The target is a response regulator receiver domain-containing protein from Pedobacter.

Target sequence: MKKVYLIDDDEVFVFLTKRIIEKSNANVSIQVFTNGQDAIDHLMDIALDKDALPDVILLDLNMPVMDGWEFLEAYQYIEFANKRPDLYIVTSSISPHEIERAKHLKIVNEFIVKPLAKEKFIEIISNL

Starting minibinder sequence: NEEEEELERAFWAYLREMLEHAEDFSLEDYLEFIRIALDNGYINEEVRDIALEIVRRALRARQ

Folding the sequences together gives this model.
């Protein structure tokens, strides 16, 4: 079973994305975090448990408490016992500066504008 | 205002994604999605009614 973390406080997008994932026929579990701080705390708690790590993180940039850029700053320093989760930024808008910033982060696989299309999710899972 | 327009634009993009994969979504899925969007302030009652009609037409066209 593949494990996916969805880090996003947008209830409308979360509902849509859960349904898309359910319809992809992927054997996938989804855990939702509504802010970056809760997600970072959890990832730090499980970093050395290779069986608990997610395979994929889907990260929004615009969140309360800790935004996605602040999350990425903390996330990059976590030492994982195993392969680091594949991380995708999935967000509502994108600026040229944000694209350039994301391109220089080796921990980010891709920048995706919402919504997350079914075909794109299938592609993400196929690359695991 | 700009925030309200952005939210509604996102709603339509999301609904379009669902409709492009219409075989994957039941009427109940569309109704729940629209209700959640209304409850979270993405759309108002006028837009909800328009979206419901669009969904009805789309599902009928598939039969």
């Amino acid at each position: 079973m593949k494990k996916v973390y969805l880090i996003d406080d947008d209830e409308v997008f979360v509902f849509l994305t859960k349904r898309i994932i359910e319809k992809s026929n992927a054997n996938v579990s989804i855990q939702v975090f509504t802010n970056g701080q809760d997600a970072i705390d959890h990832l730090m708690d499980i970093a050395l448990d290779k069986d608990a790590l997610p395979d994929v993180i889907l990260l929004d940039l615009n969140m309360p408490v800790m935004d996605g850029w602040e999350f990425l700053e903390a996330y990059q320093y976590i030492e994982f016992a195993n392969k680091r989760p594949d991380l995708y930024i999935v967000t509502s808008s994108i600026s040229p500066h944000e694209i350039e910033r994301a391109k220089h982060l080796k921990i980010v696989n891709e920048f995706i504008v919402k919504p997350l299309a079914k075909e794109k999710f299938i592609e993400i899972i196929s690359n695991l | 205002n700009e925030e309200e327009e952005e939210l509604e634009r996102a709603f339509w993009a999301y609904l379009r994604e669902m409709l492009e994969h219409a075989e994957d979504f039941s009427l109940e899925d569309y109704l729940e999605f629209i209700r959640i969007a209304l409850d979270n302030g993405y759309i108002n009652e006028e837009v909800r009614d328009i979206a419901l009609e669009i969904v009805r037409r789309a599902l009928r066209a598939r039969q």

All structures and effects on binding described here were computed, and none was tested in an experiment.

## Candidate 1: Y14R/Y42Q

Binder Y14, in helix 1, lay against target V12, F13, L16, K114 and P115, while binder Y42, in a loop, hydrogen-bonded to target D10 and touched V12. Replacing both tyrosines ranked far below the starting design, and the complex could not be modelled reliably. Arginine and glutamine probably covered this largely nonpolar surface poorly, although their effects could not be separated.

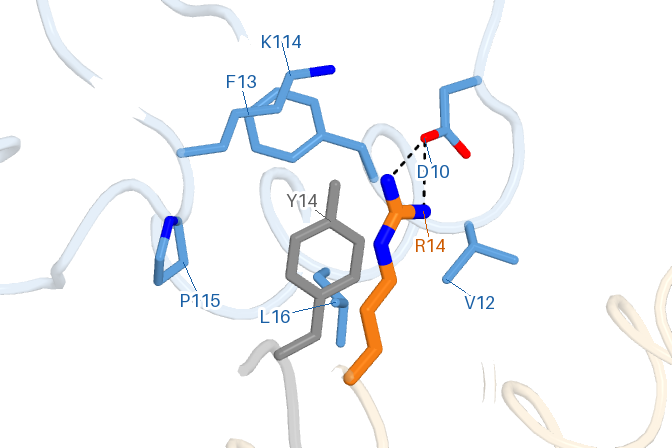
Binder Y14R near target D10, V12, F13, L16, K114 and P115, with the old side chain in gray, the new one in orange and target residues in blue. Dashes in these pictures mark polar contacts in a single prediction; the text goes by what most predictions agree on, which may be fewer bonds.

## Candidate 2: D24N

Binder loop residue D24 formed a salt bridge with target K118 and met target K23 through close contact and a backbone hydrogen bond. The replacement was predicted to destabilize the complex greatly, leaving the binder's placement uncertain. Asparagine is about the size of aspartate but neutral, which suggested that negative charge mattered beside these lysines.

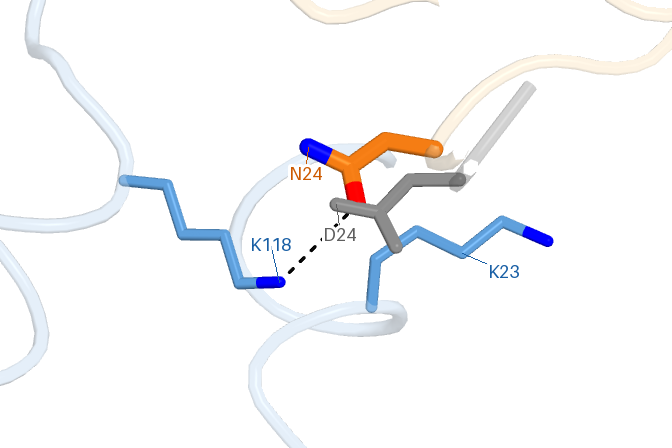
Binder D24N with target K23 and K118.

## Candidate 3: M18L/F33N

In helix 1 of the binder, M18 touched target L16; in helix 2, F33 rested on target V12 and F15. This candidate ranked much lower and yielded no dependable binding arrangement. Putting a small polar amide in place of a phenyl ring was the more drastic change and the likelier cause, but M18L was never tested alone.

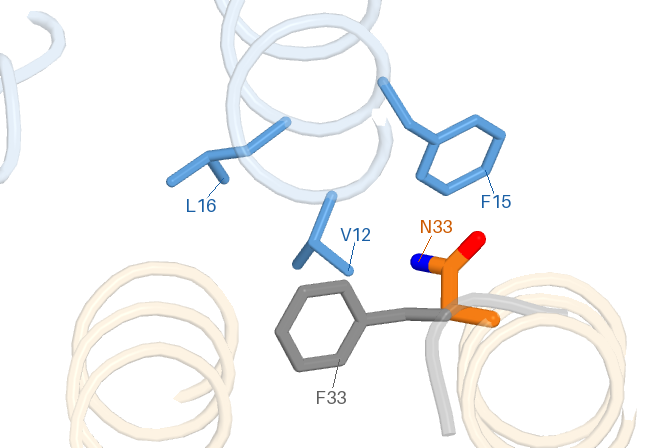
Binder F33N with target V12, F15 and L16.

## Candidate 4: E17N/Y42R

Binder E17, in helix 1, touched target P115 and A117 and hydrogen-bonded to the K118 backbone, despite lying near the like-charged target E119. Binder Y42 contacted target D10 and V12. Together the replacements were expected to hurt badly, and no reliable model of the interface emerged. Asparagine may have been too short to reach the backbone, and arginine may have been a poor substitute for the ring.

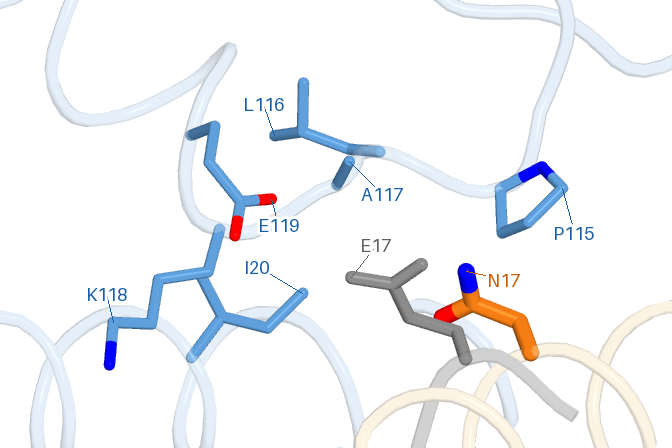
Binder E17N with target I20 and P115 through E119.

## Candidate 5: Y42H

Here only binder Y42, the partner of target D10 and V12, was changed. The modelled interaction got weaker. Histidine kept both contacts; elsewhere, binder Y14 gained a hydrogen bond to target D10, binder F25 reached target L16, and binder N40 lost touch with V12. The contacts gave no clear explanation, though a smaller, more polar ring may have covered V12 less well.

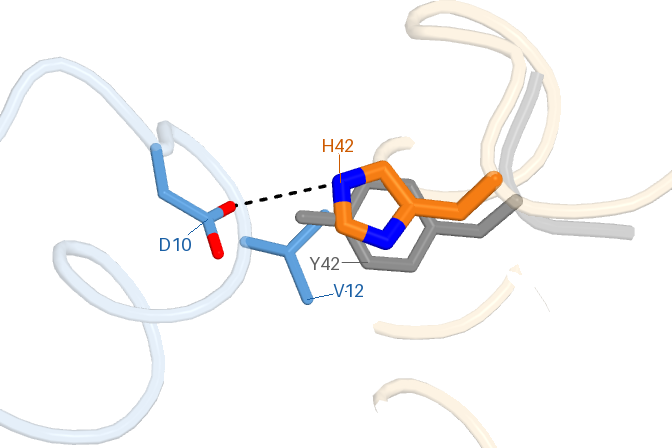
Binder Y42H with target D10 and V12.

## Candidate 6: A13L/N40H

Binder A13, in helix 1, only grazed target P115. Binder N40, in helix 2, hydrogen-bonded to target E11 and lay against E11 and V12. The pair ranked worse than the starting design. Leucine added no real contact, and histidine retained the interactions with E11 but lost V12. The imidazole may have fitted less snugly, or the bulk at position 13 may have been responsible.

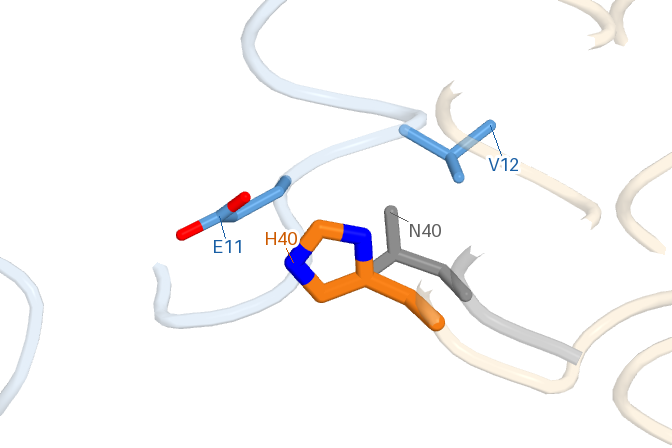
Binder N40H with target E11 and V12.

## Candidate 7: E32L/N40R

Both replacements fell in binder helix 2, where E32 touched target F15 and paired with R19, and N40 met target E11 and V12. They were predicted to destabilize the complex severely. Leucine stayed against F15 but could not pair with R19, while arginine formed a salt bridge with E11 and left V12. The new charge pair apparently did not make up for what was lost.

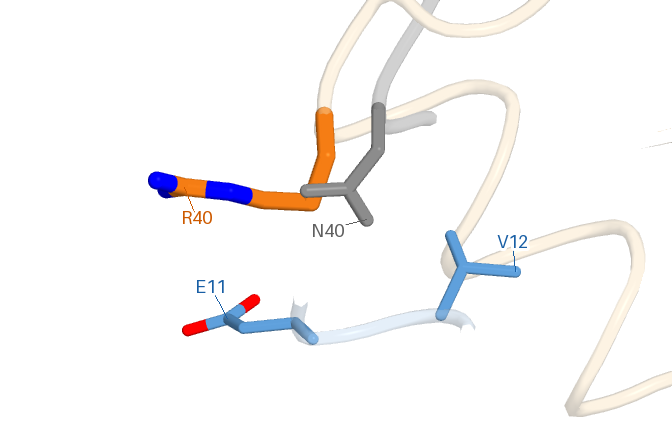
Binder N40R with target E11 and V12.

## Candidate 8: I36M

Binder I36 sat in helix 2 against target E11, V12 and F15. With methionine there, the design ranked lower. The same target residues remained in contact, while binder N40 lost its hydrogen bond to E11 and binder F25 gained contact with target L16. Flexible, unbranched methionine plausibly filled this spot less well than compact isoleucine.

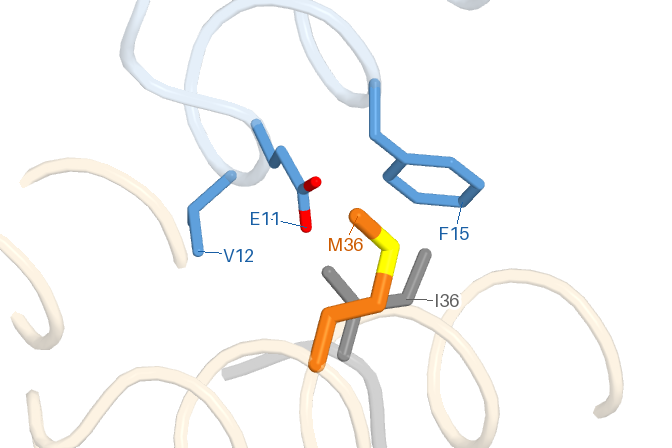
Binder I36M with target E11, V12 and F15.

## Candidate 9: A13S/E20R

In binder helix 1, A13 brushed target P115 and E20 had no lasting target contact. These replacements were expected to help, and the candidate became the best design so far. Serine remained peripheral, but arginine formed a salt bridge with target E119. Turning an acid into a base near that glutamate was the likely benefit, although a contribution from serine could not be excluded.

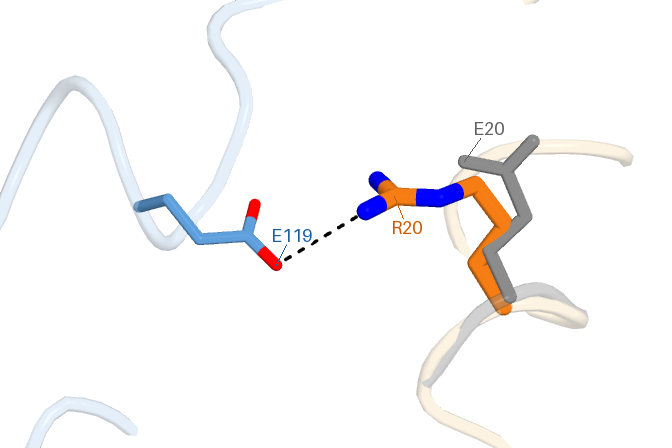
Binder E20R with target E119.

## Candidate 10: E32Q/F33Q

Binder E32 paired with target R19 and touched F15, and its neighbor F33 covered target V12 and F15. With glutamine at both positions, the modelled interaction became much weaker than in the best design so far. Both still touched F15, but the R19 salt bridge and the V12 contact disappeared, and binder Y14 lost target K114. Removing the charge, the aromatic surface or both could have accounted for the drop.

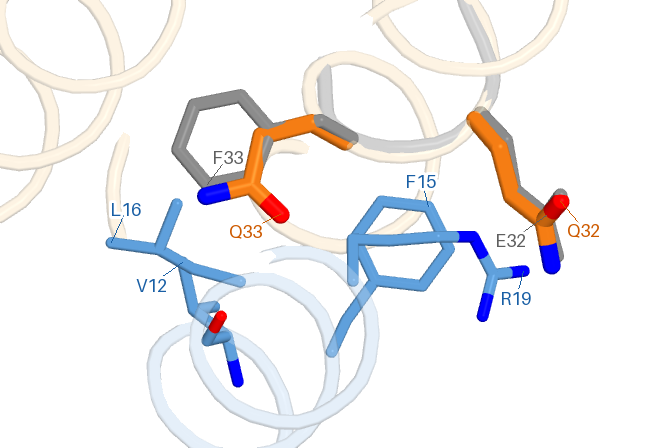
Binder E32Q/F33Q with target V12, F15, L16 and R19.

## Candidate 11: D29K/N40G

In binder helix 2, D29 formed a salt bridge with target R19, and N40 hydrogen-bonded to target E11 and touched V12. The candidate ranked far worse, with no trustworthy placement on the target. Lysine probably repelled R19, while glycine removed a contacting side chain and may have loosened the helix.

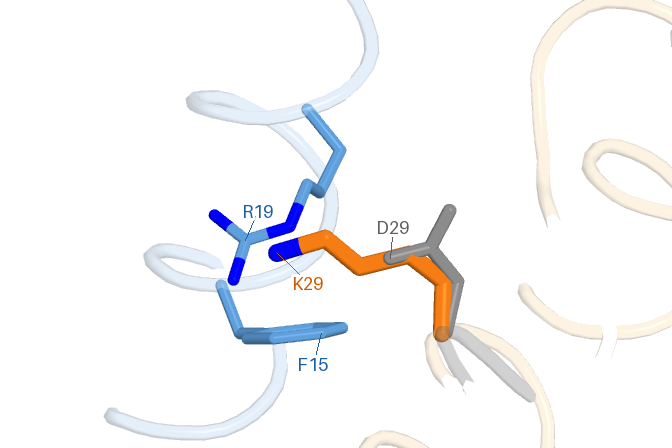
Binder D29K, laid onto the earlier design's pose, with target F15 and R19.

## Candidate 12: I50E

Binder I50, in helix 3, made no persistent contact with the target. The ranking was essentially unchanged, and the replacement was not carried forward. Glutamate also stayed clear of the target. Binder N40 lost its hydrogen bond to target E11, which suggested that this bond alone was not decisive.

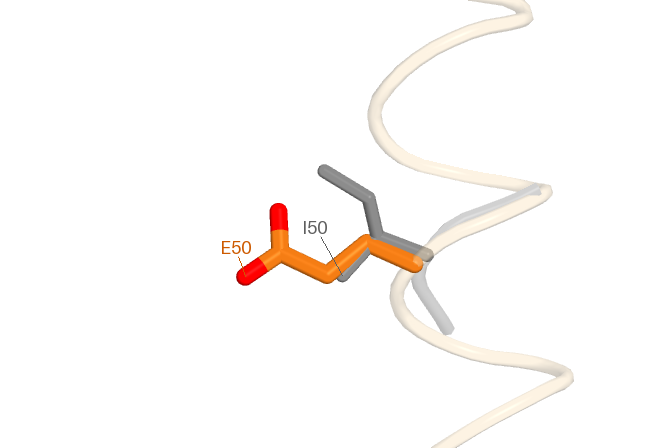
Binder I50E, with no target residue close enough to be drawn.

## Candidate 13: Y14Q/E17V

Binder Y14 spanned target V12, F13, L16, K114 and P115, and binder E17 ran past P115 and A117 to the K118 backbone. Changing both was expected to hurt greatly, and the bound arrangement became uncertain. Glutamine lacks tyrosine's broad ring and valine's side chain cannot hydrogen-bond, so either could have undermined the hold of helix 1.

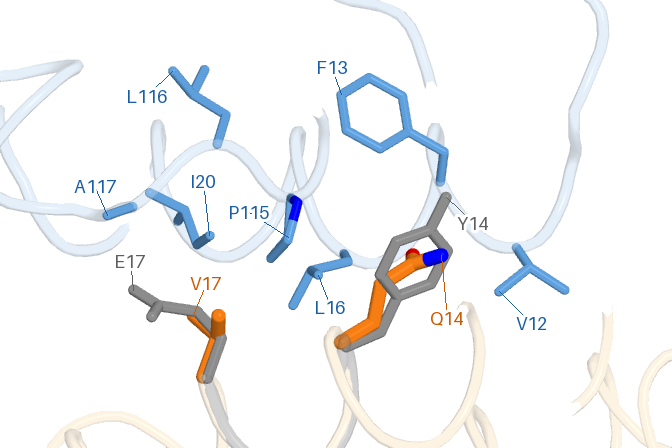
Binder Y14Q/E17V with target V12, F13, L16, I20, P115, L116 and A117.

## Candidate 14: S13A/I36T

This candidate restored alanine at binder position 13, at the fringe of target P115, and replaced binder I36, which contacted target E11, V12 and F15. It ranked far lower. Threonine touched only V12, and binder Y14 lost target K114, though binder F25 and D29 gained interactions with target K23. Threonine was probably too small and polar for the site, but the reversion may also have counted.

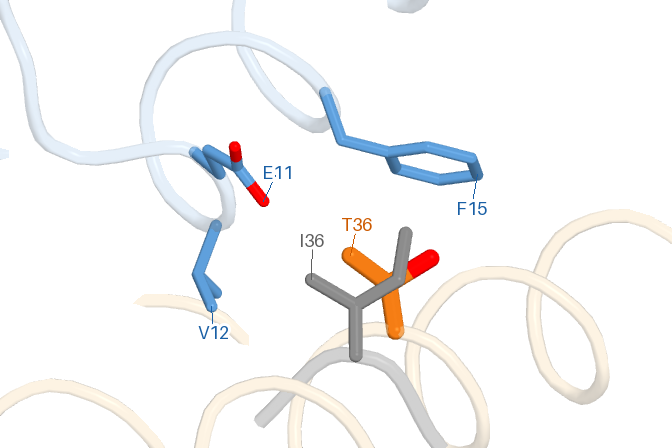
Binder I36T with target E11, V12 and F15.

## Candidate 15: R20K/D29E

Binder R20 paired with target E119, and binder D29 with target R19. These charge-preserving replacements were predicted to stabilize the complex, and both entered the best design so far. Lysine only skimmed E119, but glutamate bridged to both R19 and target K23, and binder F25 also reached K23. The longer acid seemed the likelier source of the gain, though neither replacement was isolated.

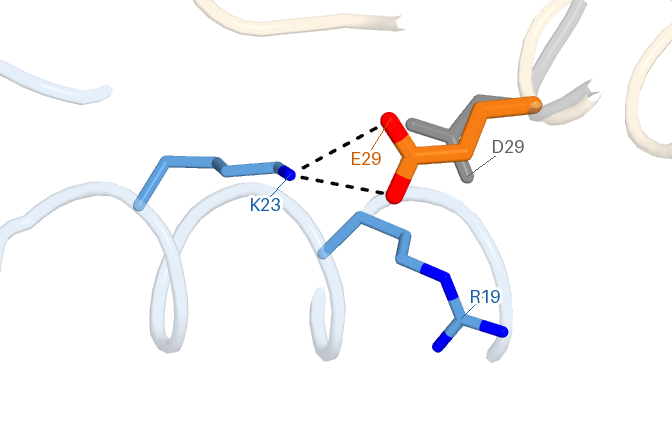
Binder D29E with target R19 and K23.

## Candidate 16: E29W

Binder E29 held salt bridges to target R19 and K23. Tryptophan made the modelled interaction far weaker. Its ring lay against target F15 and R19, but the salt bridges were gone. Binder D24's backbone hydrogen bond moved from K23 to R19, binder F25 traded K23 for target L16, and binder E17 lost target P115. This basic patch appeared to favor an acid over a bulky aromatic group.

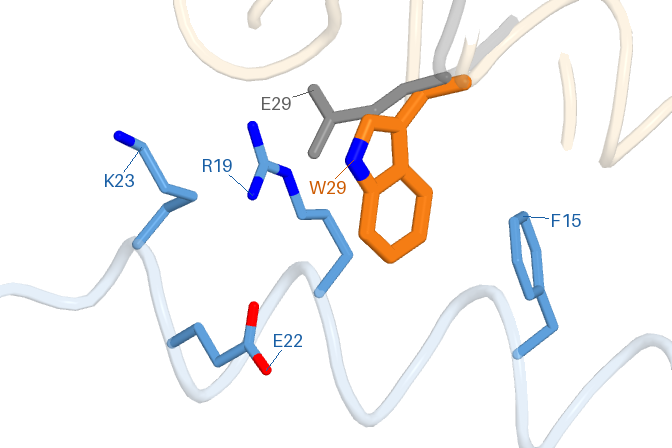
Binder E29W with target F15, R19, E22 and K23.

## Candidate 17: D24E

Binder D24, which paired with target K118 and contacted K23, was lengthened by a methylene group. The candidate ranked about level with the best design so far, so aspartate stayed. Glutamate preserved the salt bridge and the backbone hydrogen bond, though it no longer nestled against K23. Taken with D24N, this implied that charge mattered more than length here.

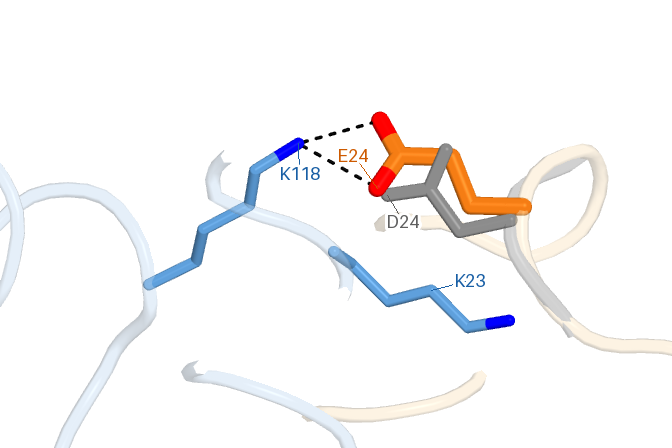
Binder D24E with target K23 and K118.

## Candidate 18: R62L

Binder R62, near the end of helix 3, had no regular contact with the target. The leucine variant ranked higher and became the best design so far. Leucine made no steady contact either, so the interface did not explain the gain. An effect on the binder's own fold or net charge was possible.

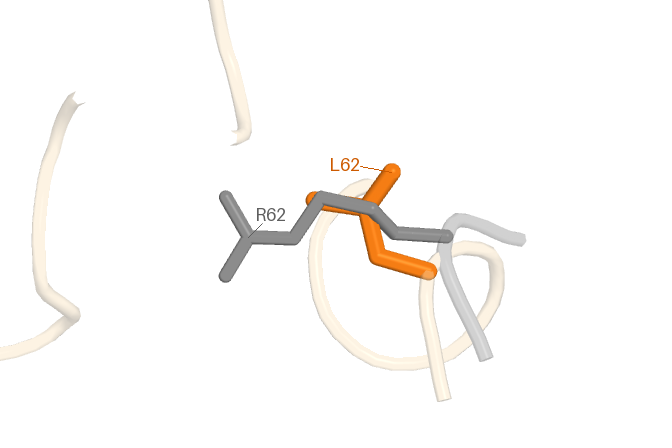
Binder R62L, with no target residue near enough to be shown.

## Candidate 19: E17D

Binder E17 lay along target P115 and A117 and hydrogen-bonded to the K118 backbone. Shortening it was predicted to destabilize the complex sharply. Aspartate kept only P115, losing A117 and the hydrogen bond, and was no longer close to target E119. Elsewhere, binder Y14 gained a hydrogen bond to target D10, binder N40 shifted from target V12 to E11, and binder D24 loosened against target K23. Since the charge was unchanged, reach was probably what mattered, consistent with the shorter asparagine and valine tried earlier.

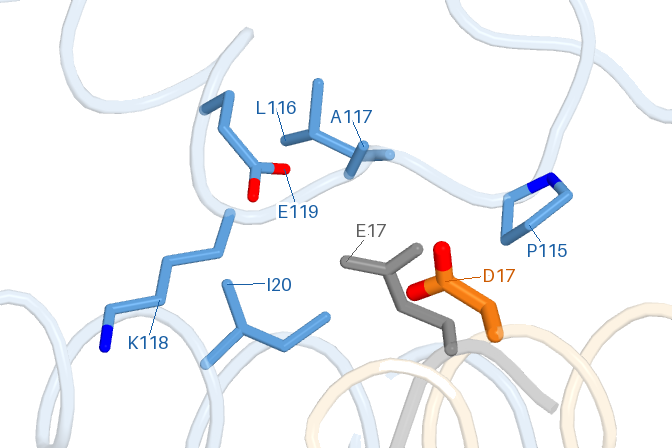
Binder E17D with target I20 and P115 through E119.

## The resulting design

The best design overall was candidate 18, which carried A13S/E20K/D29E/R62L and ranked far better than the start. In its confidently predicted interface, binder K20 did form a salt bridge with target E119, while binder E32 touched target F15 without pairing with R19.

Final sequence: NEEEEELERAFWSYLREMLKHAEDFSLEEYLEFIRIALDNGYINEEVRDIALEIVRRALRALQ

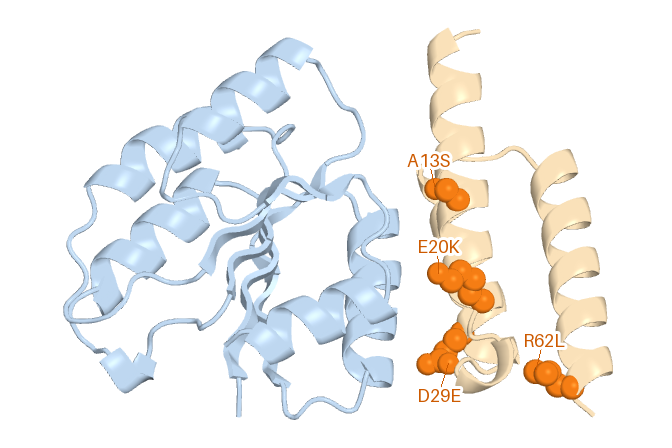
The whole final complex, with the target in pale blue, the binder in pale orange and side chains that differ from the start as orange spheres.

## What the target wants from a binder

The predictions favored nonpolar cover for target V12, F13, F15 and L16, supplied by binder Y14, M18, F33 and I36. Isoleucine outranked methionine at 36, and polar replacements at 14, 33 and 36 all fared badly, although each came with another change. Next to this patch, tyrosine at binder 42 and asparagine at 40 remained the preferred partners for target D10 and E11, while also touching V12.

Around that center, the predictions favored complementary charges: aspartate or glutamate at binder 24 for target K118, glutamate at 29 for target R19 and K23, and probably a base at 20 for target E119. Binder 17 called for glutamate's full length to reach the target K118 backbone. Binder H21 and F25 also contacted the target's charged edge but were never varied, and the favored leucine at 62 lay outside the interface.

The changes to avoid, by these predictions, were neutralizing binder 24, shortening 17, giving up the acid at 29 and thinning the nonpolar center. Candidates that replaced E32 with a neutral residue also ranked poorly, though neither isolated it. A new contact was no guarantee of a better rank, as tryptophan at 29 showed.